Nanobody edits against a Streptomycetaceae reductase C-terminal domain-containing protein

Target sequence: MALLPADGFVAQFMTQDGGRYTEPLICWREDDTCVYGMVLHKGSLRRAEALNGFLNYRTAEEQAERRLHAVG

Starting nanobody sequence: QVQLQESGGGLVQPGGSLRLSCAASGSISGIRITGWYRQDPGKGRELVALIFSSGGLLYAGSVKGRFTISRDNAKNTVYLEMSSLKPEDTAVYYCNAAKRIGSTGNEHFWGQGTQVTVSS

Co-folded model of the target and the binder:
């Protein structure tokens, strides 16, 4: 098991109302050949894929580009 | 500077297979993560698969069991072998490389994209 840098990546989630938000990845966690994105959730480091509403991973650059288009 | 050259896209029938390639060149030392994203018309880019410099793998849930990412270090090339293709896999597929900047940061480089169309 290893922790790997994840700067520049986010996890995207959907709320119960159908809205969307992102959380930065704190790190990647590697268990054997499987890798999981880790986020801070209510003060604890959690696998993003285990949290309710998880949609997918994205790069932070792409997430910032989307915010610009949504605002403009 | 990292340059990524994608290839292997095309038109294929449902149930078919394709192999995408992403050849990396330039200042490729320090690439930690290489992977594939795809973009449907009217939507943003979503993760398909990642391969880490450690050999670690990550797949989006929608492609697990159908797609395989691999790397040929001698050719500096990452592959996405796609099988059991469905119309919903139709998209432009982009290669992305995340290169180390400093101790903890990444800079992302993108390829030009290659079209995959799954249709009867």

The target is a reductase C-terminal domain-containing protein from Streptomycetaceae, possibly a single domain of it. The nanobody's CDR2 lies against target Leu4, Trp28, Glu30, Val35 and Tyr57. CDR1 and CDR3 meet the target stretch from Pro5 to Phe9, while the framework contacts the strand from Asn56 to Thr59. Numbering runs sequentially along each chain and follows no antibody scheme. All structures and effects described here come from computation, and none has been measured in the laboratory.

Each variant is built on and compared with the baseline, the best design so far. The first changes Arg32 to Ala in CDR1, where the arginine rests against target Pro5. Predicted binding is essentially unchanged, and the baseline stays. Alanine makes no steady contact, which suggests that the arginine's packing contributes little.

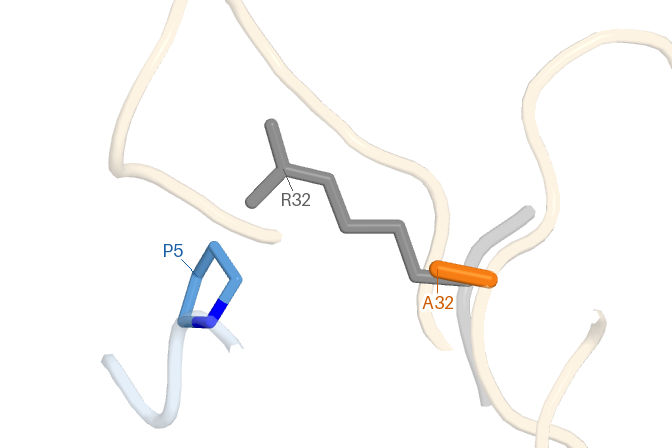
Arg32 to Ala beside target Pro5, with the old side chain gray, the new one orange and target residues blue. Here and below, any dashes link polar atoms that lie close in one sampled model; only those that persist from model to model count as bonds in the text.

In CDR2, Ser54 to Arg replaces a hydrogen bond partner of target Glu30. The edit is predicted to be neutral and is not kept. Arginine forms a salt bridge with Glu30, while elsewhere binder Leu47 gains a backbone hydrogen bond with target Tyr57 and binder Asn106 loses its bond to target Asp7. The charge pair may be worth no more than the bond it replaces.

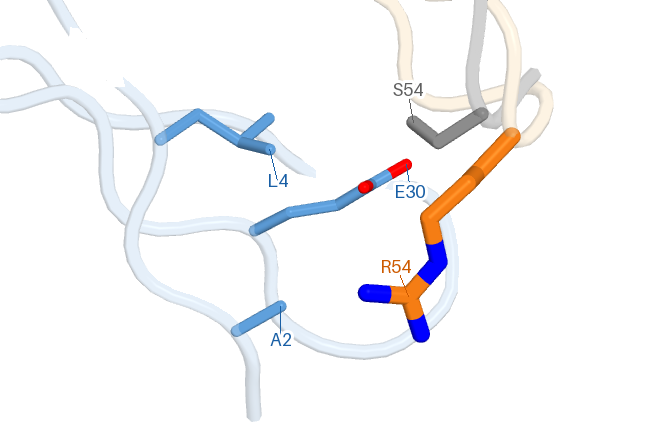
Ser54 to Arg, with target Ala2, Leu4 and Glu30.

Phe52 to Asp alters a CDR2 residue whose ring lies against target Leu4, Trp28 and Val35. This variant is expected to be a much weaker binder and is dropped. It cannot be placed reliably on the target, probably because a small, charged side chain is a poor partner for three hydrophobic residues.

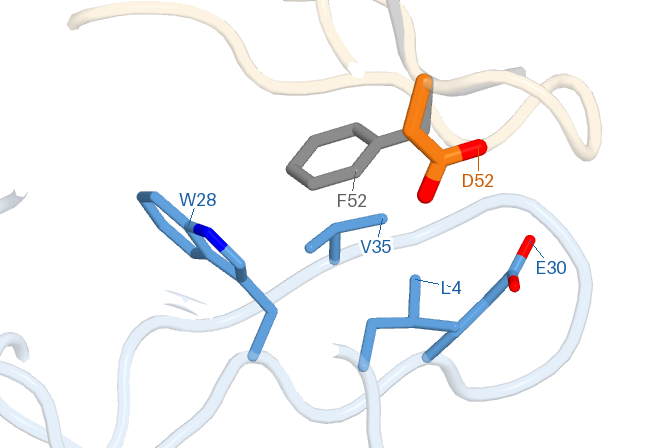
Phe52 to Asp, laid onto the baseline's pose, with target Leu4, Trp28, Glu30 and Val35.

Nearby, Leu50 to Ile reshapes another binder side chain touching target Trp28. Predicted binding stays about the same, so leucine remains. Isoleucine also packs against Trp28, and binder Leu47 gains the backbone bond with target Tyr57. Either aliphatic shape seems to serve here.

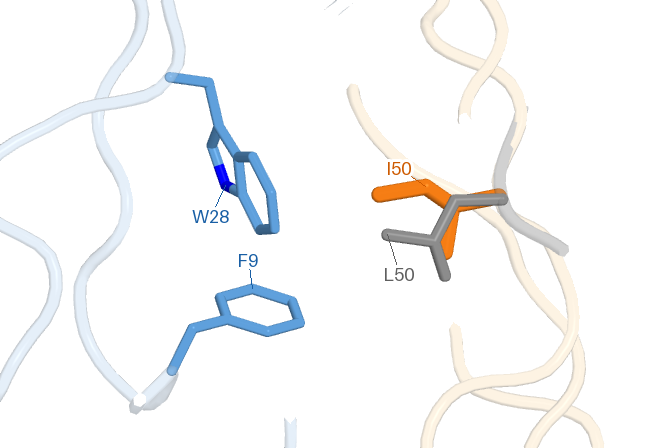
Leu50 to Ile, with target Phe9 and Trp28.

The next variant pairs Leu57 to Ala in CDR2 with Gly105 to Asp in CDR3. The leucine's backbone hydrogen-bonds to the backbones of target Thr33 and Val35, and the glycine grazes target Asp7. Predicted binding is reduced, and neither edit is kept. No dependable binding geometry emerges. Repulsion between the aspartates or a disturbed CDR2 backbone could be responsible, but the two cannot be separated.

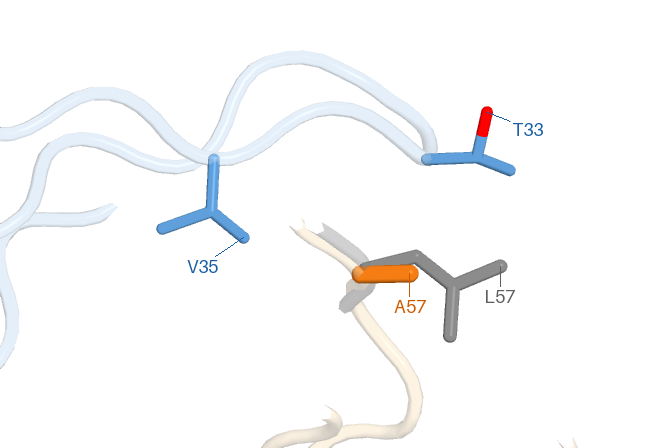
Leu57 to Ala, with target Thr33 and Val35.

Phe52 to Leu and Leu58 to Val come together in CDR2. Both original residues touch target Trp28 and Val35, with the phenylalanine also reaching target Leu4 and the leucine target Tyr57. The pair is computed to be strongly unfavorable and is discarded. The variant's placement is uncertain. Shrinking both side chains plausibly leaves the hydrophobic patch poorly covered, though either edit could dominate.

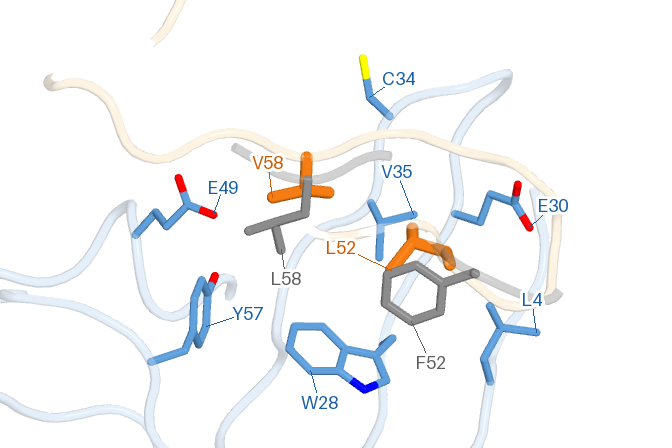
Phe52 to Leu and Leu58 to Val, laid onto the baseline's pose, with target residues including Leu4, Trp28, Val35 and Tyr57.

Thr104 to Asp changes a CDR3 residue that only brushes target Pro5 and Asp7. It is predicted to be neutral, leaving the baseline as it is. The aspartate makes equally faint contact, perhaps too little for its charge to matter.

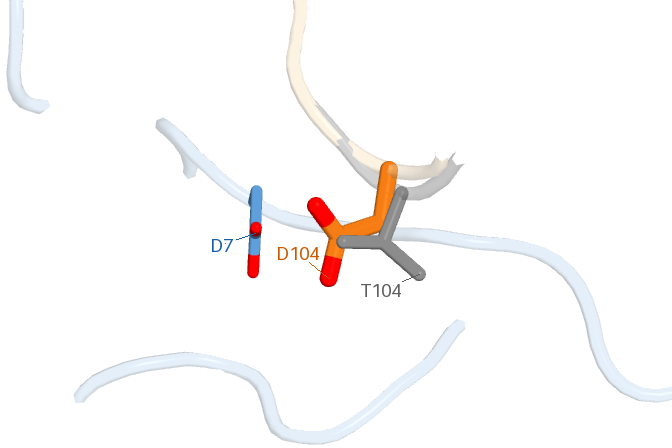
Thr104 to Asp, with target Asp7.

Leu57 to Phe is combined with Thr104 to Asn. The leucine pairs through its backbone with target Thr33 and Val35, and the threonine sits at the fringe of target Pro5 and Asp7. The variant is predicted to bind more weakly and is set aside. Its modelled position is too uncertain for contacts to explain why. Since position 104 tolerates the similarly shaped aspartate, the phenylalanine is a possible cause, but it is not tested alone.

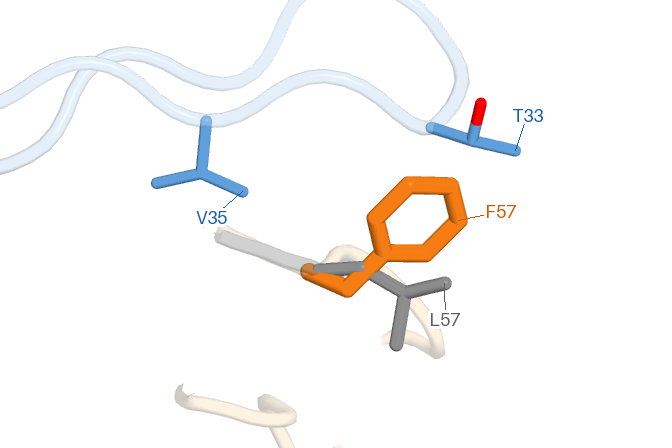
Leu57 to Phe, with target Thr33 and Val35.

Gly105 to Thr adds a side chain where CDR3 skims target Asp7. Predicted binding is improved, and this variant becomes the baseline. Threonine still hardly touches Asp7, and binder Leu47 gains the backbone bond with target Tyr57. That bond also appears in neutral variants, so the contacts do not explain the gain. Replacing a flexible glycine may steady the loop.

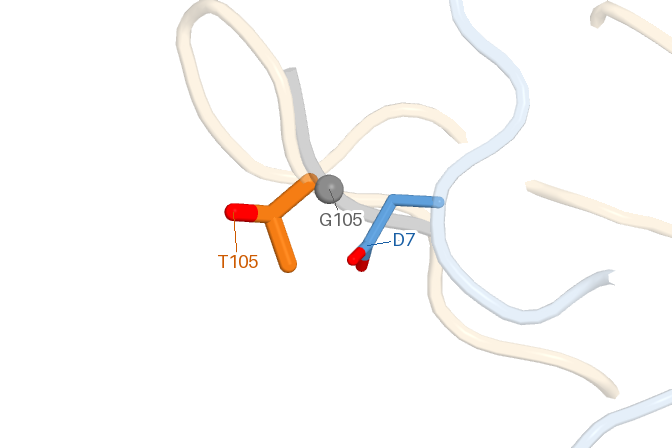
Gly105 to Thr, with target Asp7.

One position along, Asn106 to Tyr replaces a residue that hydrogen-bonds to the backbone of target Asp7. The edit is predicted to be beneficial and joins Thr105 in the baseline. Tyrosine bonds to the backbone of target Pro5 and lies against Pro5, Ala6 and Phe9. Its ring probably helps by covering nonpolar surface while the residue still supplies a hydrogen bond.

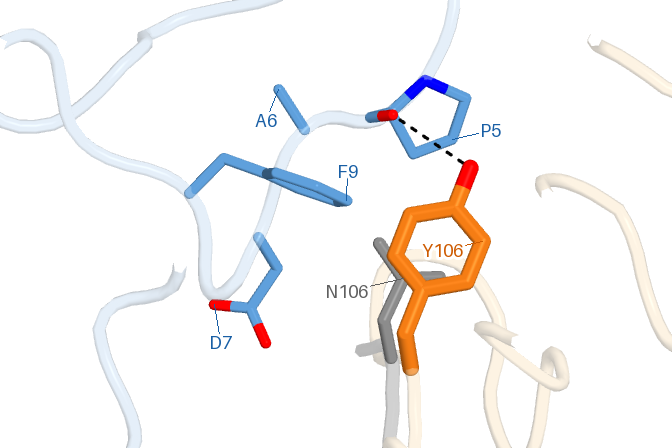
Asn106 to Tyr, with target Pro5, Ala6, Asp7 and Phe9.

Leu58 to Ile and Tyr106 to Val are then made together. The leucine touches target Trp28, Val35 and Tyr57, and the tyrosine covers target Pro5, Ala6 and Phe9. Predicted binding is greatly reduced, and both edits are dropped. Isoleucine keeps the leucine's partners, but valine retains only packing against Pro5, and binder Leu57 loses its backbone bond with target Thr33. The lost ring contacts are a plausible cause, although altered branching at position 58 may also matter.

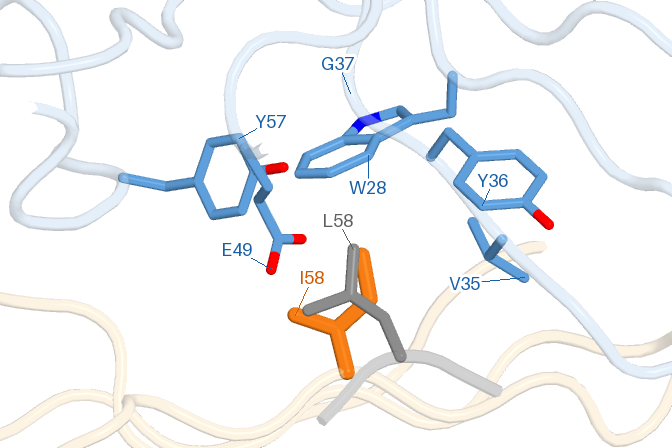
Leu58 to Ile, with target residues including Trp28, Val35 and Tyr57.

Tyr106 to Trp enlarges the binder ring that meets target Pro5, Ala6 and Phe9. This is computed to be highly unfavorable, so tyrosine stays. Tryptophan keeps the hydrogen bond and packing with Pro5 and adds both with target Asp7, but it no longer rests on Ala6 or Phe9. The fit against those two residues appears to count for more than ring size.

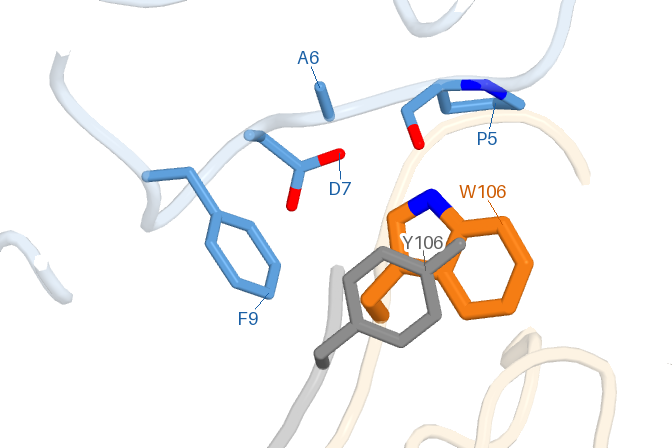
Tyr106 to Trp, with target Pro5, Ala6, Asp7 and Phe9.

Back in CDR2, Ser54 to Asn accompanies Gly56 to Lys. The serine hydrogen-bonds to target Glu30, and the glycine lightly touches target Glu30, Thr33 and Val35. The variant is expected to be a far weaker binder and is not adopted. Asparagine preserves the Glu30 bond, while lysine bonds to the backbone of target Asp31 and leans on Val35. Binder Leu57 loses its backbone pairing with Thr33 and Val35, suggesting a loop shift that the new contacts do not repay. Neither edit can be singled out.

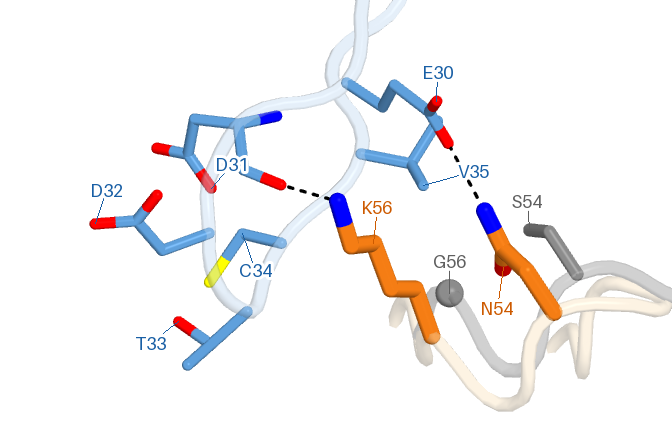
Ser54 to Asn and Gly56 to Lys, with target Glu30 through Val35.

Leu58 to Phe puts a ring where the binder meets target Trp28, Val35 and Tyr57. The edit is predicted to be strongly deleterious and is discarded. Phenylalanine keeps only the Tyr57 contact, and binder Tyr106 comes away from target Ala6 and Phe9. The ring may fit the leucine's space so poorly that it shifts the binder.

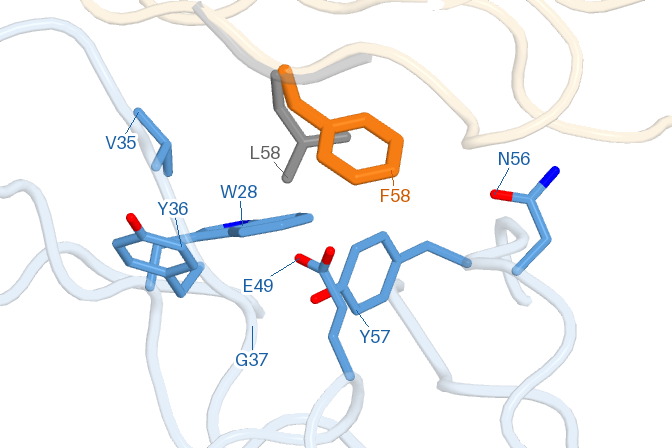
Leu58 to Phe, with target residues including Trp28, Val35 and Tyr57.

In CDR1, Ile33 to Val trims a side chain resting on target Phe9. The variant is predicted to bind much more weakly, and isoleucine is retained. Valine has no lasting target contact, and binder Tyr106 loses its bond to target Pro5 and its packing against Ala6 and Phe9. Isoleucine's extra carbon seems to support the whole cluster around Phe9.

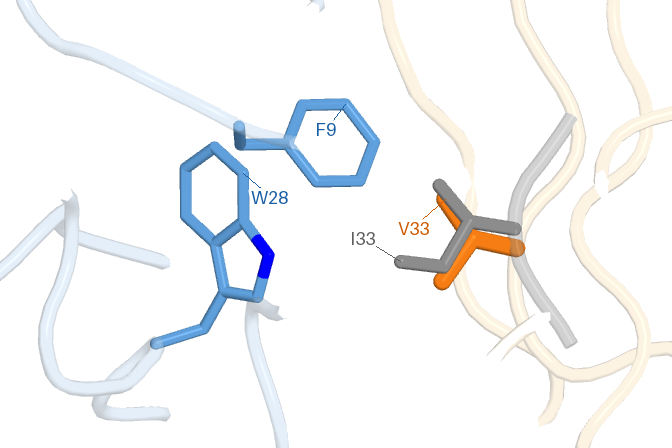
Ile33 to Val, with target Phe9 and Trp28.

Gly56 to Leu and Leu57 to Thr change neighboring CDR2 residues. The glycine grazes target Glu30, Thr33 and Val35, and the leucine makes backbone bonds with the latter two. This variant is predicted to bind more tightly and becomes the baseline. Leu56 packs against Glu30 and Thr33, while Thr57 gives up the backbone bonds and only brushes Val35. In CDR3, Ala98 now touches target Phe9, Thr105 settles against target Asp7, and His108 bonds to the Asp7 backbone. These additions may outweigh the lost pairing, but the credit belongs to the two edits jointly.

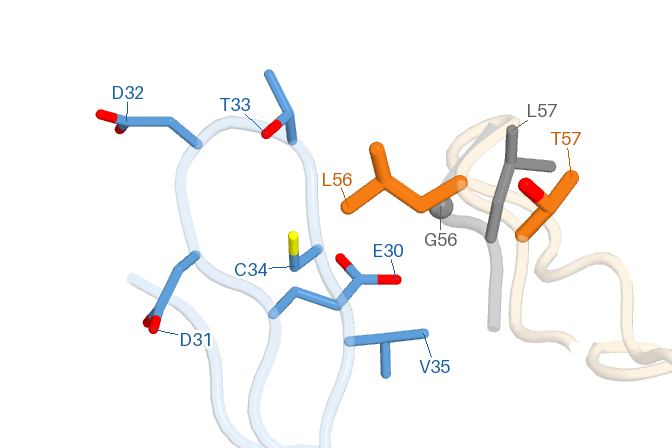
Gly56 to Leu and Leu57 to Thr, with target Glu30 through Val35.

Leu58 to Gly removes the binder side chain lying against target Trp28, Val35 and Tyr57. Predicted binding is sharply reduced, and the baseline stands. The variant has no reliably modelled position, probably because glycine leaves a gap in the hydrophobic contact and loosens the backbone.

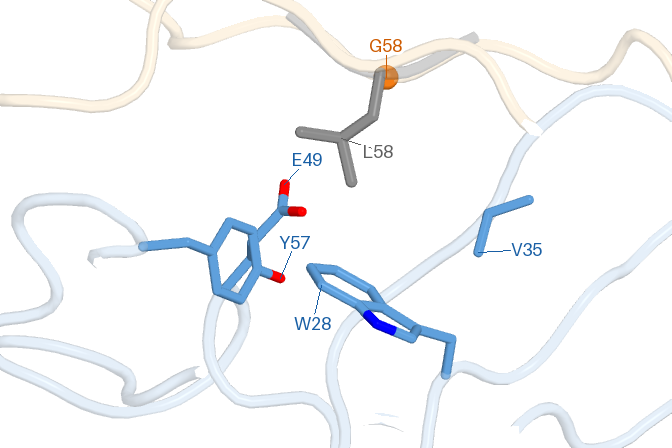
Leu58 to Gly, with target Trp28, Val35, Glu49 and Tyr57.

Ile33 to Phe enlarges the CDR1 residue next to target Phe9. It is computed to be very unfavorable and is not kept. The new ring still touches Phe9, as binder Tyr37 now does. Binder Asp40 gains a salt bridge with target Arg58, and binder Arg45 a backbone bond with target Thr59. However, binder Ala98, Thr105 and Tyr106 lose their packing against target Phe9, Asp7 and Ala6, respectively. The added bulk may tilt the contact toward the framework at the expense of CDR3.

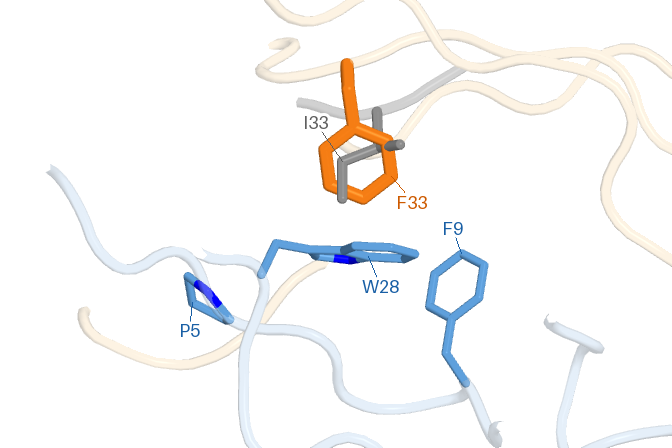
Ile33 to Phe, with target Pro5, Phe9 and Trp28.

The best design overall carries Gly56 to Leu, Leu57 to Thr, Gly105 to Thr and Asn106 to Tyr. It is expected to be a much stronger binder than the starting nanobody, and its interface is modelled with confidence.

Final sequence: QVQLQESGGGLVQPGGSLRLSCAASGSISGIRITGWYRQDPGKGRELVALIFSSGLTLYAGSVKGRFTISRDNAKNTVYLEMSSLKPEDTAVYYCNAAKRIGSTTYEHFWGQGTQVTVSS

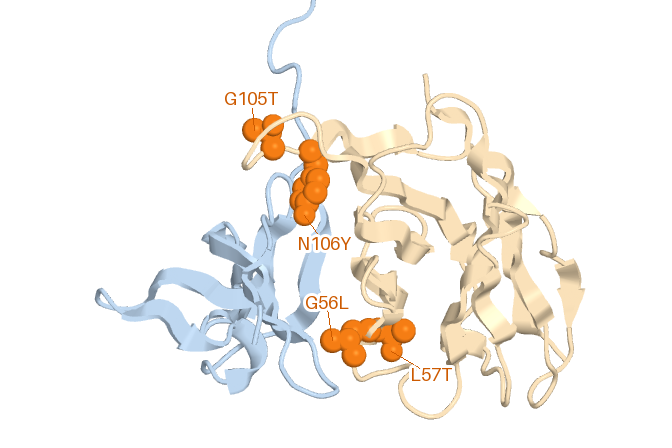
The whole final complex, with the target pale blue, the binder pale orange and the side chains that differ from the start as orange spheres.

The predictions favor closely fitted side chains on two hydrophobic areas of this target. Around target Trp28 and Val35, they favor the aromatic Phe52 and aliphatic Leu58 of the binder, with leucine or isoleucine at position 50. Around target Phe9, they favor isoleucine at binder position 33 and tyrosine at 106, which combines ring packing with a hydrogen bond to the target backbone. Binder Thr105 and the pair of Leu56 and Thr57 add further predicted gains, whereas the single edits at positions 32, 54 and 104 make little difference.

The predictions argue against aspartate at binder position 52, glycine or phenylalanine at 58, valine or phenylalanine at 33, and tryptophan at 106. At positions 33 and 58 both smaller and larger residues fare poorly, so matching the shape of the target appears to matter more than adding hydrophobic bulk.